User: The target is a bacterial protein N-acetyltransferase of the RimJ/RimL family.

Target sequence: MKVNLCSACDVPKLAEMNKYLIEDEKSDNPMQLVELEHRMSEFLDTDYNAYFFVEENEVVGYALVRNLPEGFYLRQFFIDRDFRRKHYGTQAFNELLKVLNTNNIGIDVLPWNERGLSFWKSLGFKEAAISMKLK

Starting minibinder: MENEQLKQRLEQLKDFLKQVDEKYESGEIDKEDAKAFFRWFNIKMTILILRILENPASPELLRLLAEVYRLFFKRFEYFLENFGDEDDEQRQ

Predicted complex (target, then binder):
Amino acid sequence: MKVNLCSACDVPKLAEMNKYLIEDEKSDNPMQLVELEHRMSEFLDTDYNAYFFVEENEVVGYALVRNLPEGFYLRQFFIDRDFRRKHYGTQAFNELLKVLNTNNIGIDVLPWNERGLSFWKSLGFKEAAISMKLK
Amino acid sequence: MENEQLKQRLEQLKDFLKQVDEKYESGEIDKEDAKAFFRWFNIKMTILILRILENPASPELLRLLAEVYRLFFKRFEYFLENFGDEDDEQRQ
């Protein structure tokens, strides 16, 4: 599996996958594709970098990563549902760590995303903090 | 370690810069995509420069940095002359 850095030219495809990620996580984010394209472009105009995961000349997913003084932050991680049962999630994450040359990376997981939480725990992630909002 | 990672990032950025004209001429990206690319590229180079200023840079890294900037300004000037104002000369 290859991990390829994205440029601004990749924003339309990144935004399309981001829309699928929002649907998979059952997020209440109402953004349409055009809005997601704008937001992705804004991410890439900062210290965020996007990477495609490529297997056999097919893009199977992407990651959106930020390099902070305290370590990397993985904001978005997506494997297309057509490729999920082939262990590509674990493979992609391990290859991403090699490209980033790090073992210090954090994530946020929505509390109702049980599949995502189980996946990250299986990779050795441990809970660090709980974010709470006044309702 | 940092010098080698910065060199790798510069090489990746150089490769993107070599490809942008081909993508535009092939119709893979349009004029607005090319504008977004040049803006993105300049921002990424700026971030990389700030990282270089934090650490001693090897002569090899500095030569590569200069090479990438020379290519950027050449491609950006070409774009401004032909894509921003008048693009007929370059598409024919």

All structures and outcomes here come from computation rather than experiment.

Describe the change in predicted affinity resulting from L50A.

Reply: Predicted affinity rises. Position 50, in the binder's second helix, makes no lasting contact with the target as either leucine or alanine, so the contacts don't explain the gain. L50A enters the baseline.

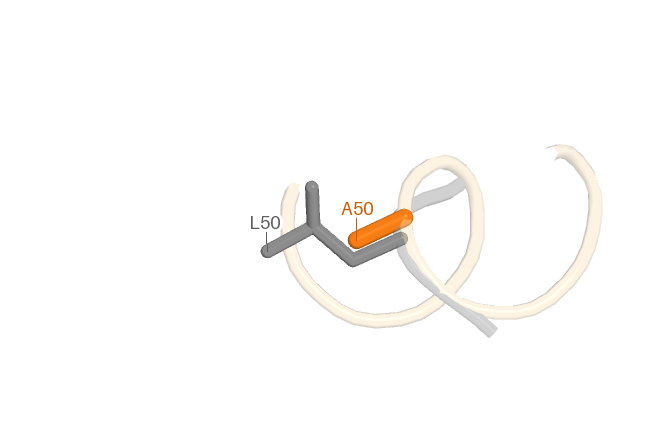
L50A, with no target residue near enough to draw; close-ups show old side chains in gray, new ones in orange and target residues in blue. In every panel, a dashed line is a polar contact in that particular model; the description keeps to bonds found in a majority of the models.

User: Can I order R9Q without worrying about losing binding?

Reply: No, binding is predicted to drop. In the first helix, the binder's R9 rests against target L5 and hydrogen-bonds to target Y51. The shorter glutamine only grazes target N49 and N67. Losing that hold may outweigh the contacts that form elsewhere, and the baseline stays.

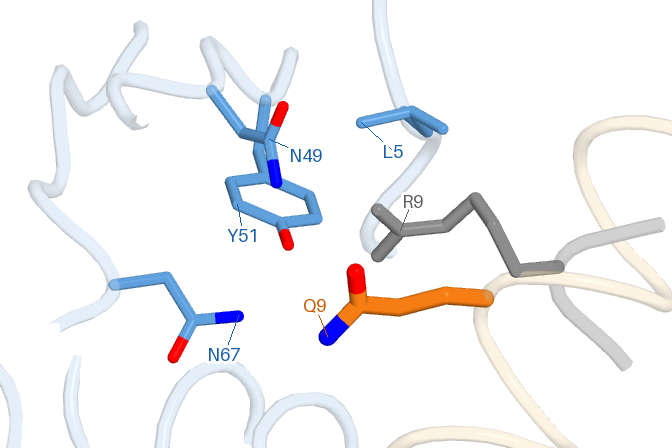
R9Q beside target L5, N49, Y51 and N67.

User: Does I29L+K44L+R51N undermine what the baseline already does well?

Reply: Yes, severely: the model no longer places the binder reliably. In the baseline, loop residue I29 leans on target C9, and R51 brushes target N67. K44, in the second helix, hydrogen-bonds to the target's N49 and its backbone at L44, T46 and Y48. Leucine's side chain cannot do that, making K44L the likeliest cause, though this step doesn't isolate it.

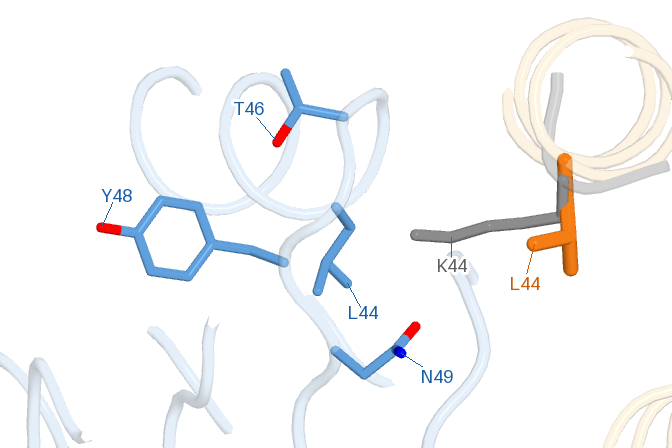
K44L, overlaid on the earlier design's pose, with target L44, T46, Y48 and N49.

User: What does F37V do to predicted affinity?

Reply: It holds steady. In the second helix, F37 lies against target S7 and C9, which the smaller valine hardly reaches. The binder's F16 and I29 also lose contacts, but its Q5 and Q8 engage target N101, perhaps compensating. The baseline keeps F37.

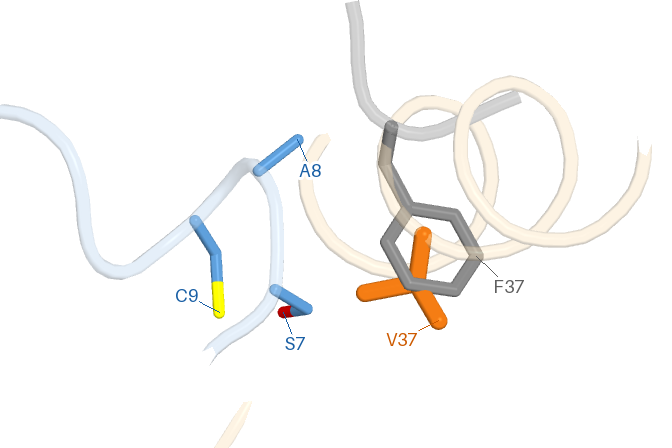
F37V near target S7, A8 and C9.

User: Could I order R9S+K23L+I29E and expect to keep binding?

Reply: No, predicted binding falls sharply. Serine gives up R9's contacts with target L5 and Y51. Leucine loses the light touch of first-helix K23 on target C9, and glutamate loses I29's packing there. The binder's F37 also comes away. These losses may add up, but their shares are unknown.

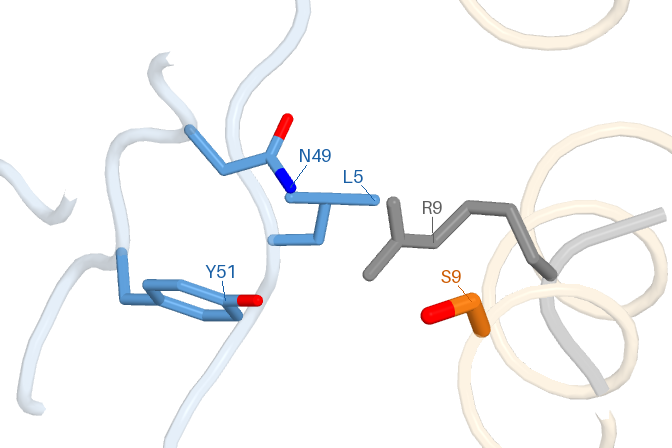
R9S with target L5, N49 and Y51.

User: Does F37I undermine the baseline's fit to the target?

Reply: No, it is predicted to build on it. Isoleucine gives up target S7 but stays against C9. The binder's Q5 and R9 gain hydrogen bonds to the target backbone at N101 and V99, while its F16 and I29 lose contacts. Isoleucine may be compact enough to allow this shift yet, unlike valine, long enough to hold C9. F37I is carried forward.

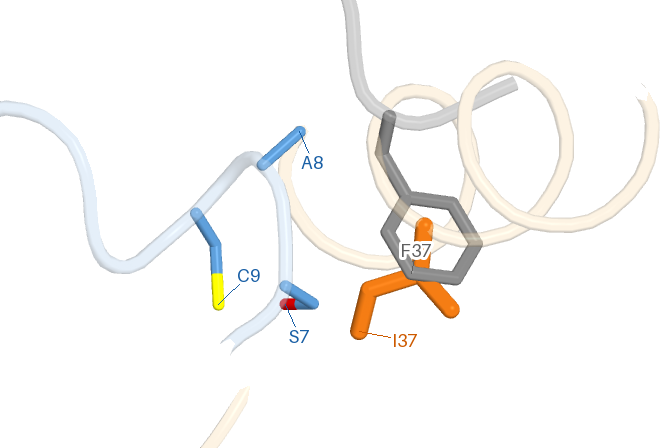
F37I beside target S7, A8 and C9.

User: Describe how predicted affinity responds to R39H.

Reply: It falls. The binder's R39, in the second helix, forms a salt bridge with target D45. Histidine is shorter, mostly uncharged and makes no stable contact, which probably accounts for the drop. R39 stays.

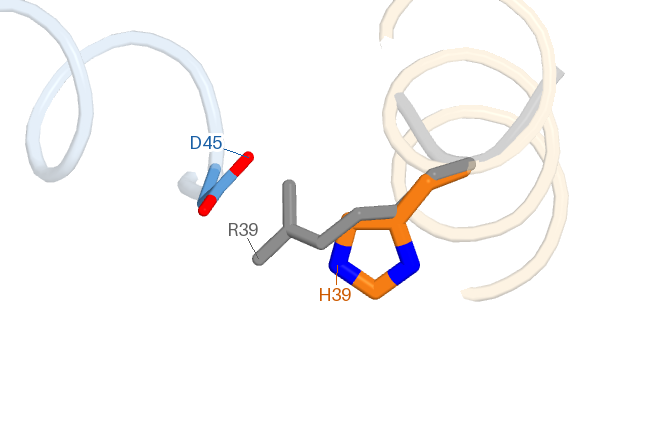
R39H with target D45.

User: Can I order Q19R+I43R+Q90D without risking binding?

Reply: No, binding likely drops. In the first helix, R19 newly reaches target N4 and the backbone of L5. In the second, R43 keeps isoleucine's packing on target D45 and adds a salt bridge, but R39 loses its own, suggesting the arginines compete. Position 90, in the binder's tail, stays out of contact. No single mutation can be blamed.

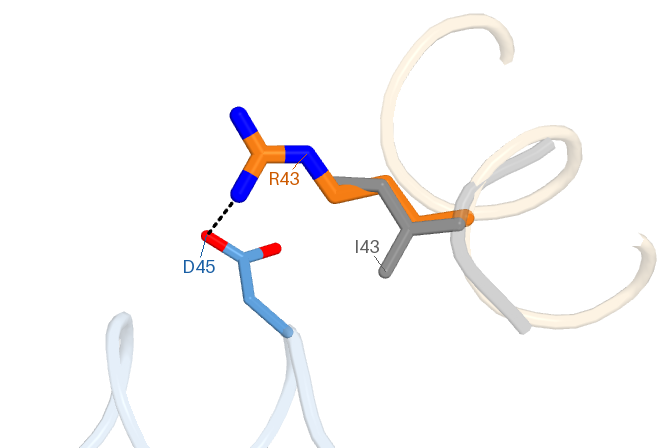
I43R next to target D45.

User: Does K44D undercut what the baseline does well?

Reply: Yes, the prediction is far worse, with no dependable bound arrangement. Lysine's amine donates hydrogen bonds to the target's N49 and its backbone at L44, T46 and Y48. Aspartate is short, negative and unable to donate them, and target D47 may repel it. This single mutation points to K44 as an anchor.

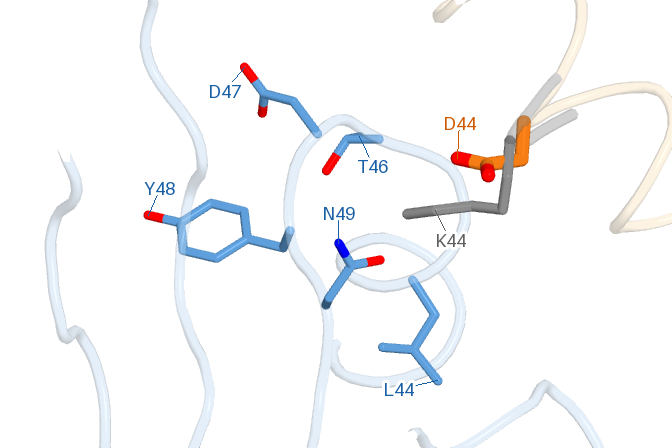
K44D, superimposed on the earlier design's pose, with target L44, T46, D47, Y48 and N49.

User: How does predicted affinity change with R63E+L64K+N82Y?

Reply: It holds steady. These positions lie in the binder's third helix and have no persistent target contact before or after, which probably explains the tolerance. The binder's R51 picks up target P69 without clear benefit, and the baseline is unchanged.

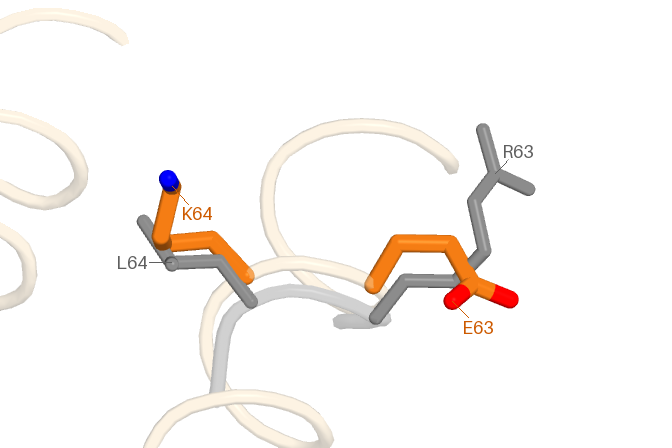
R63E and L64K, with no target residue close enough to show.

User: Can I order R9L+F16Y+I43V without worrying about binding?

Reply: Yes, binding is predicted to improve. In the first helix, Y16 keeps phenylalanine's packing on target S7 and adds a hydrogen bond to it, as its hydroxyl allows. L9 gives up arginine's bond to the backbone of target V99 and skims target L5, N49 and Y51, while the binder's L13 settles onto L5. V43 still packs against target D45. The mutations enter the baseline together, with the credit unassigned.

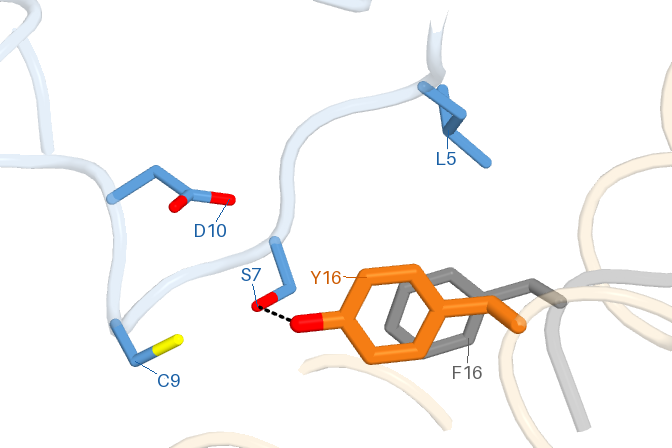
F16Y among target L5, S7, C9 and D10.

User: Does L13Y+R39M+K44Q undermine the baseline?

Reply: Yes, predicted binding is far weaker. Y13, in the first helix, keeps leucine's contact with target L5 and adds a hydrogen bond to N49. Methionine, however, loses R39's salt bridge with target D45. Q44 retains most of lysine's hydrogen bonds but lacks its charge and misses the backbone of target Y48. Removing both positive charges plausibly hurts, though the tyrosine may contribute.

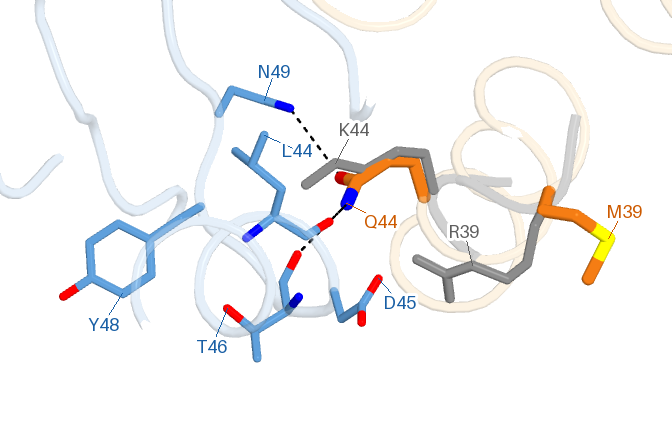
K44Q and R39M with target L44, D45, T46, Y48 and N49.

User: Describe the effect of D33E on predicted affinity.

Reply: It holds steady. Aspartate and glutamate both rest on target C9 from the binder's second helix. With the same charge and contact, the extra length seems to add nothing, and D33 remains.

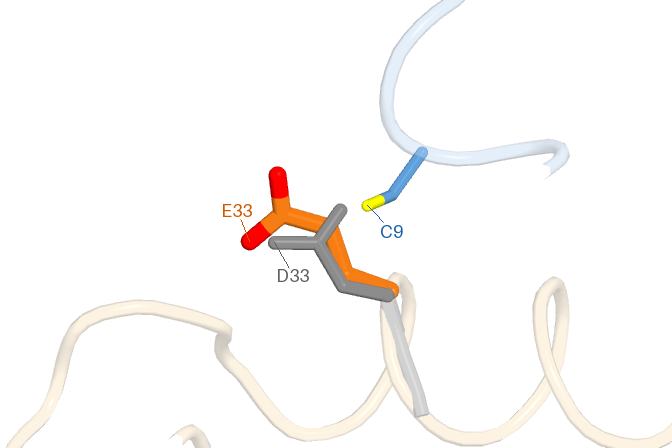
D33E beside target C9.

User: Is R91D safe to order, as far as binding goes?

Reply: Yes, predicted binding is about the same. Neither residue engages the target from this spot in the binder's tail, so reversing the charge apparently matters little. The baseline keeps R91.

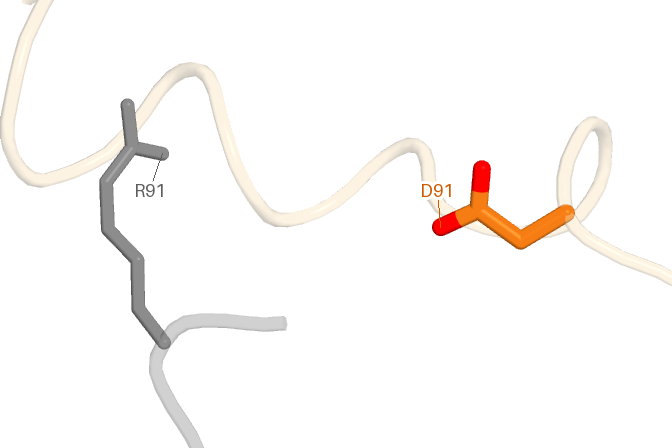
R91D, with the old binder laid onto the new pose and no target residue near enough to draw.

User: Does W40S undermine the baseline's hold on the target?

Reply: Yes, by a wide margin in the prediction. From the second helix, W40 spreads across target L5, C6, S7, A8 and L44. Serine offers only a hydrogen bond to the backbone of target L44, and the binder's I37 slips off target C9. A small polar group evidently cannot replace the broad ring.

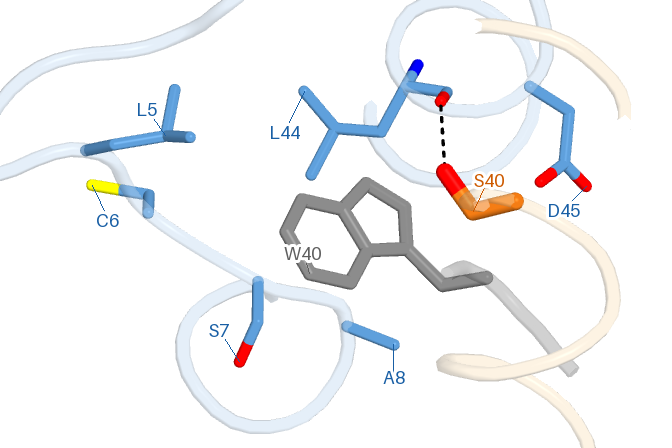
W40S with target L5, C6, S7, A8, L44 and D45.

User: What happens to predicted affinity with E4P+Q12L+R39K?

Reply: It holds steady. In the first helix, P4 grazes target N101 as glutamate did. Q12 touches target L5 and hydrogen-bonds to Y51 and the backbone of V99, whereas leucine simply packs on V99. K39 loses the salt bridge to target D45, while the binder's R51 gains one to target D47. That exchange may offset the losses, so R39's bridge looks helpful but replaceable. The baseline stays.

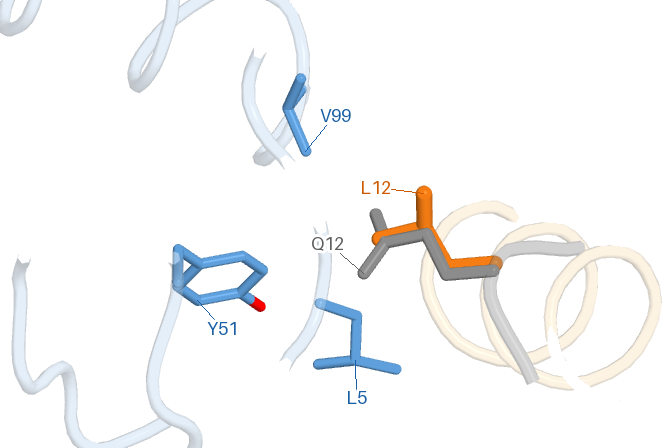
Q12L near target L5, Y51 and V99.

User: Can I order L9Y without losing binding?

Reply: Yes, binding is expected to hold steady. Where leucine only skims the surface, tyrosine packs on target L5 and N49 and hydrogen-bonds to N49. The binder's Q12 and L13 lose L5, however, so the ring may just displace its neighbors. L9 remains.

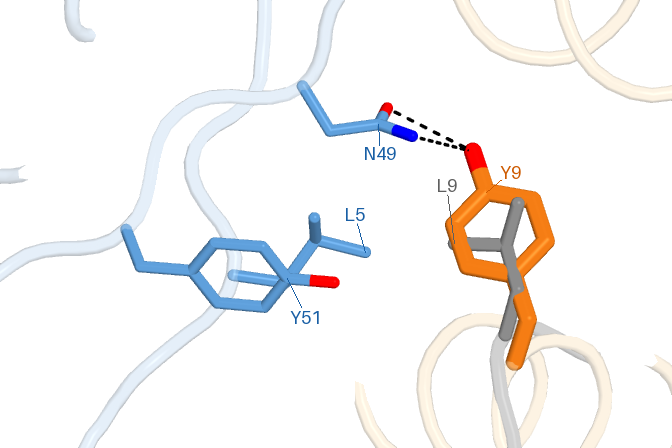
L9Y with target L5, N49 and Y51.

User: Which design comes out best overall?

Reply: The one carrying R9L+F16Y+F37I+I43V+L50A. Its predicted binding is far better than the starting design's, and its interface is modelled with confidence.

Final sequence: MENEQLKQLLEQLKDYLKQVDEKYESGEIDKEDAKAIFRWFNVKMTILIARILENPASPELLRLLAEVYRLFFKRFEYFLENFGDEDDEQRQ

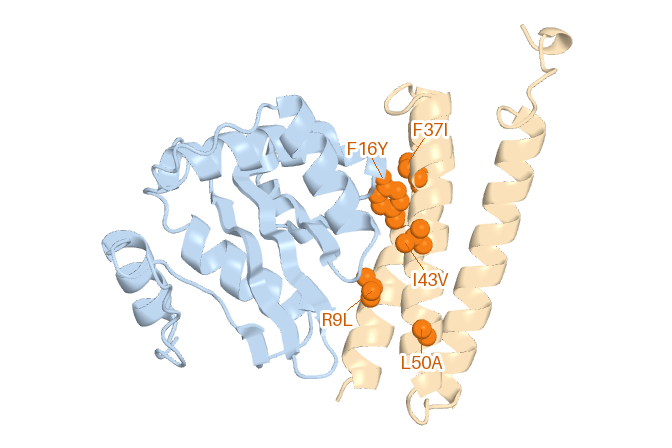
The final complex, with the target pale blue, the binder pale orange and side chains that differ from the start as orange spheres.

User: What does this target want from a binder?

Reply: Above all, the predictions favor two anchors on the binder's second helix: a broad aromatic W40 over target L5 to A8 and L44, and a long, positive K44 donating hydrogen bonds to the target backbone at L44, T46 and Y48 and to N49. Around them, they favor R39 paired with target D45, a medium-sized hydrophobic I37 against target C9, and alanine over leucine at 50.

On the first helix, they favor Y16 at target S7 in combination with L9 and second-helix V43. Position 9 also accepts tyrosine, while glutamine does worse than arginine. The tested positions in the third helix and tail matter little.

The predictions argue against a small polar residue at 40, an acid at 44, and dropping the salt bridge at 39 without a replacement. Designs with a neutral residue at 44 or an extra arginine at 43 also fare worse, though those mutations appear only in combinations.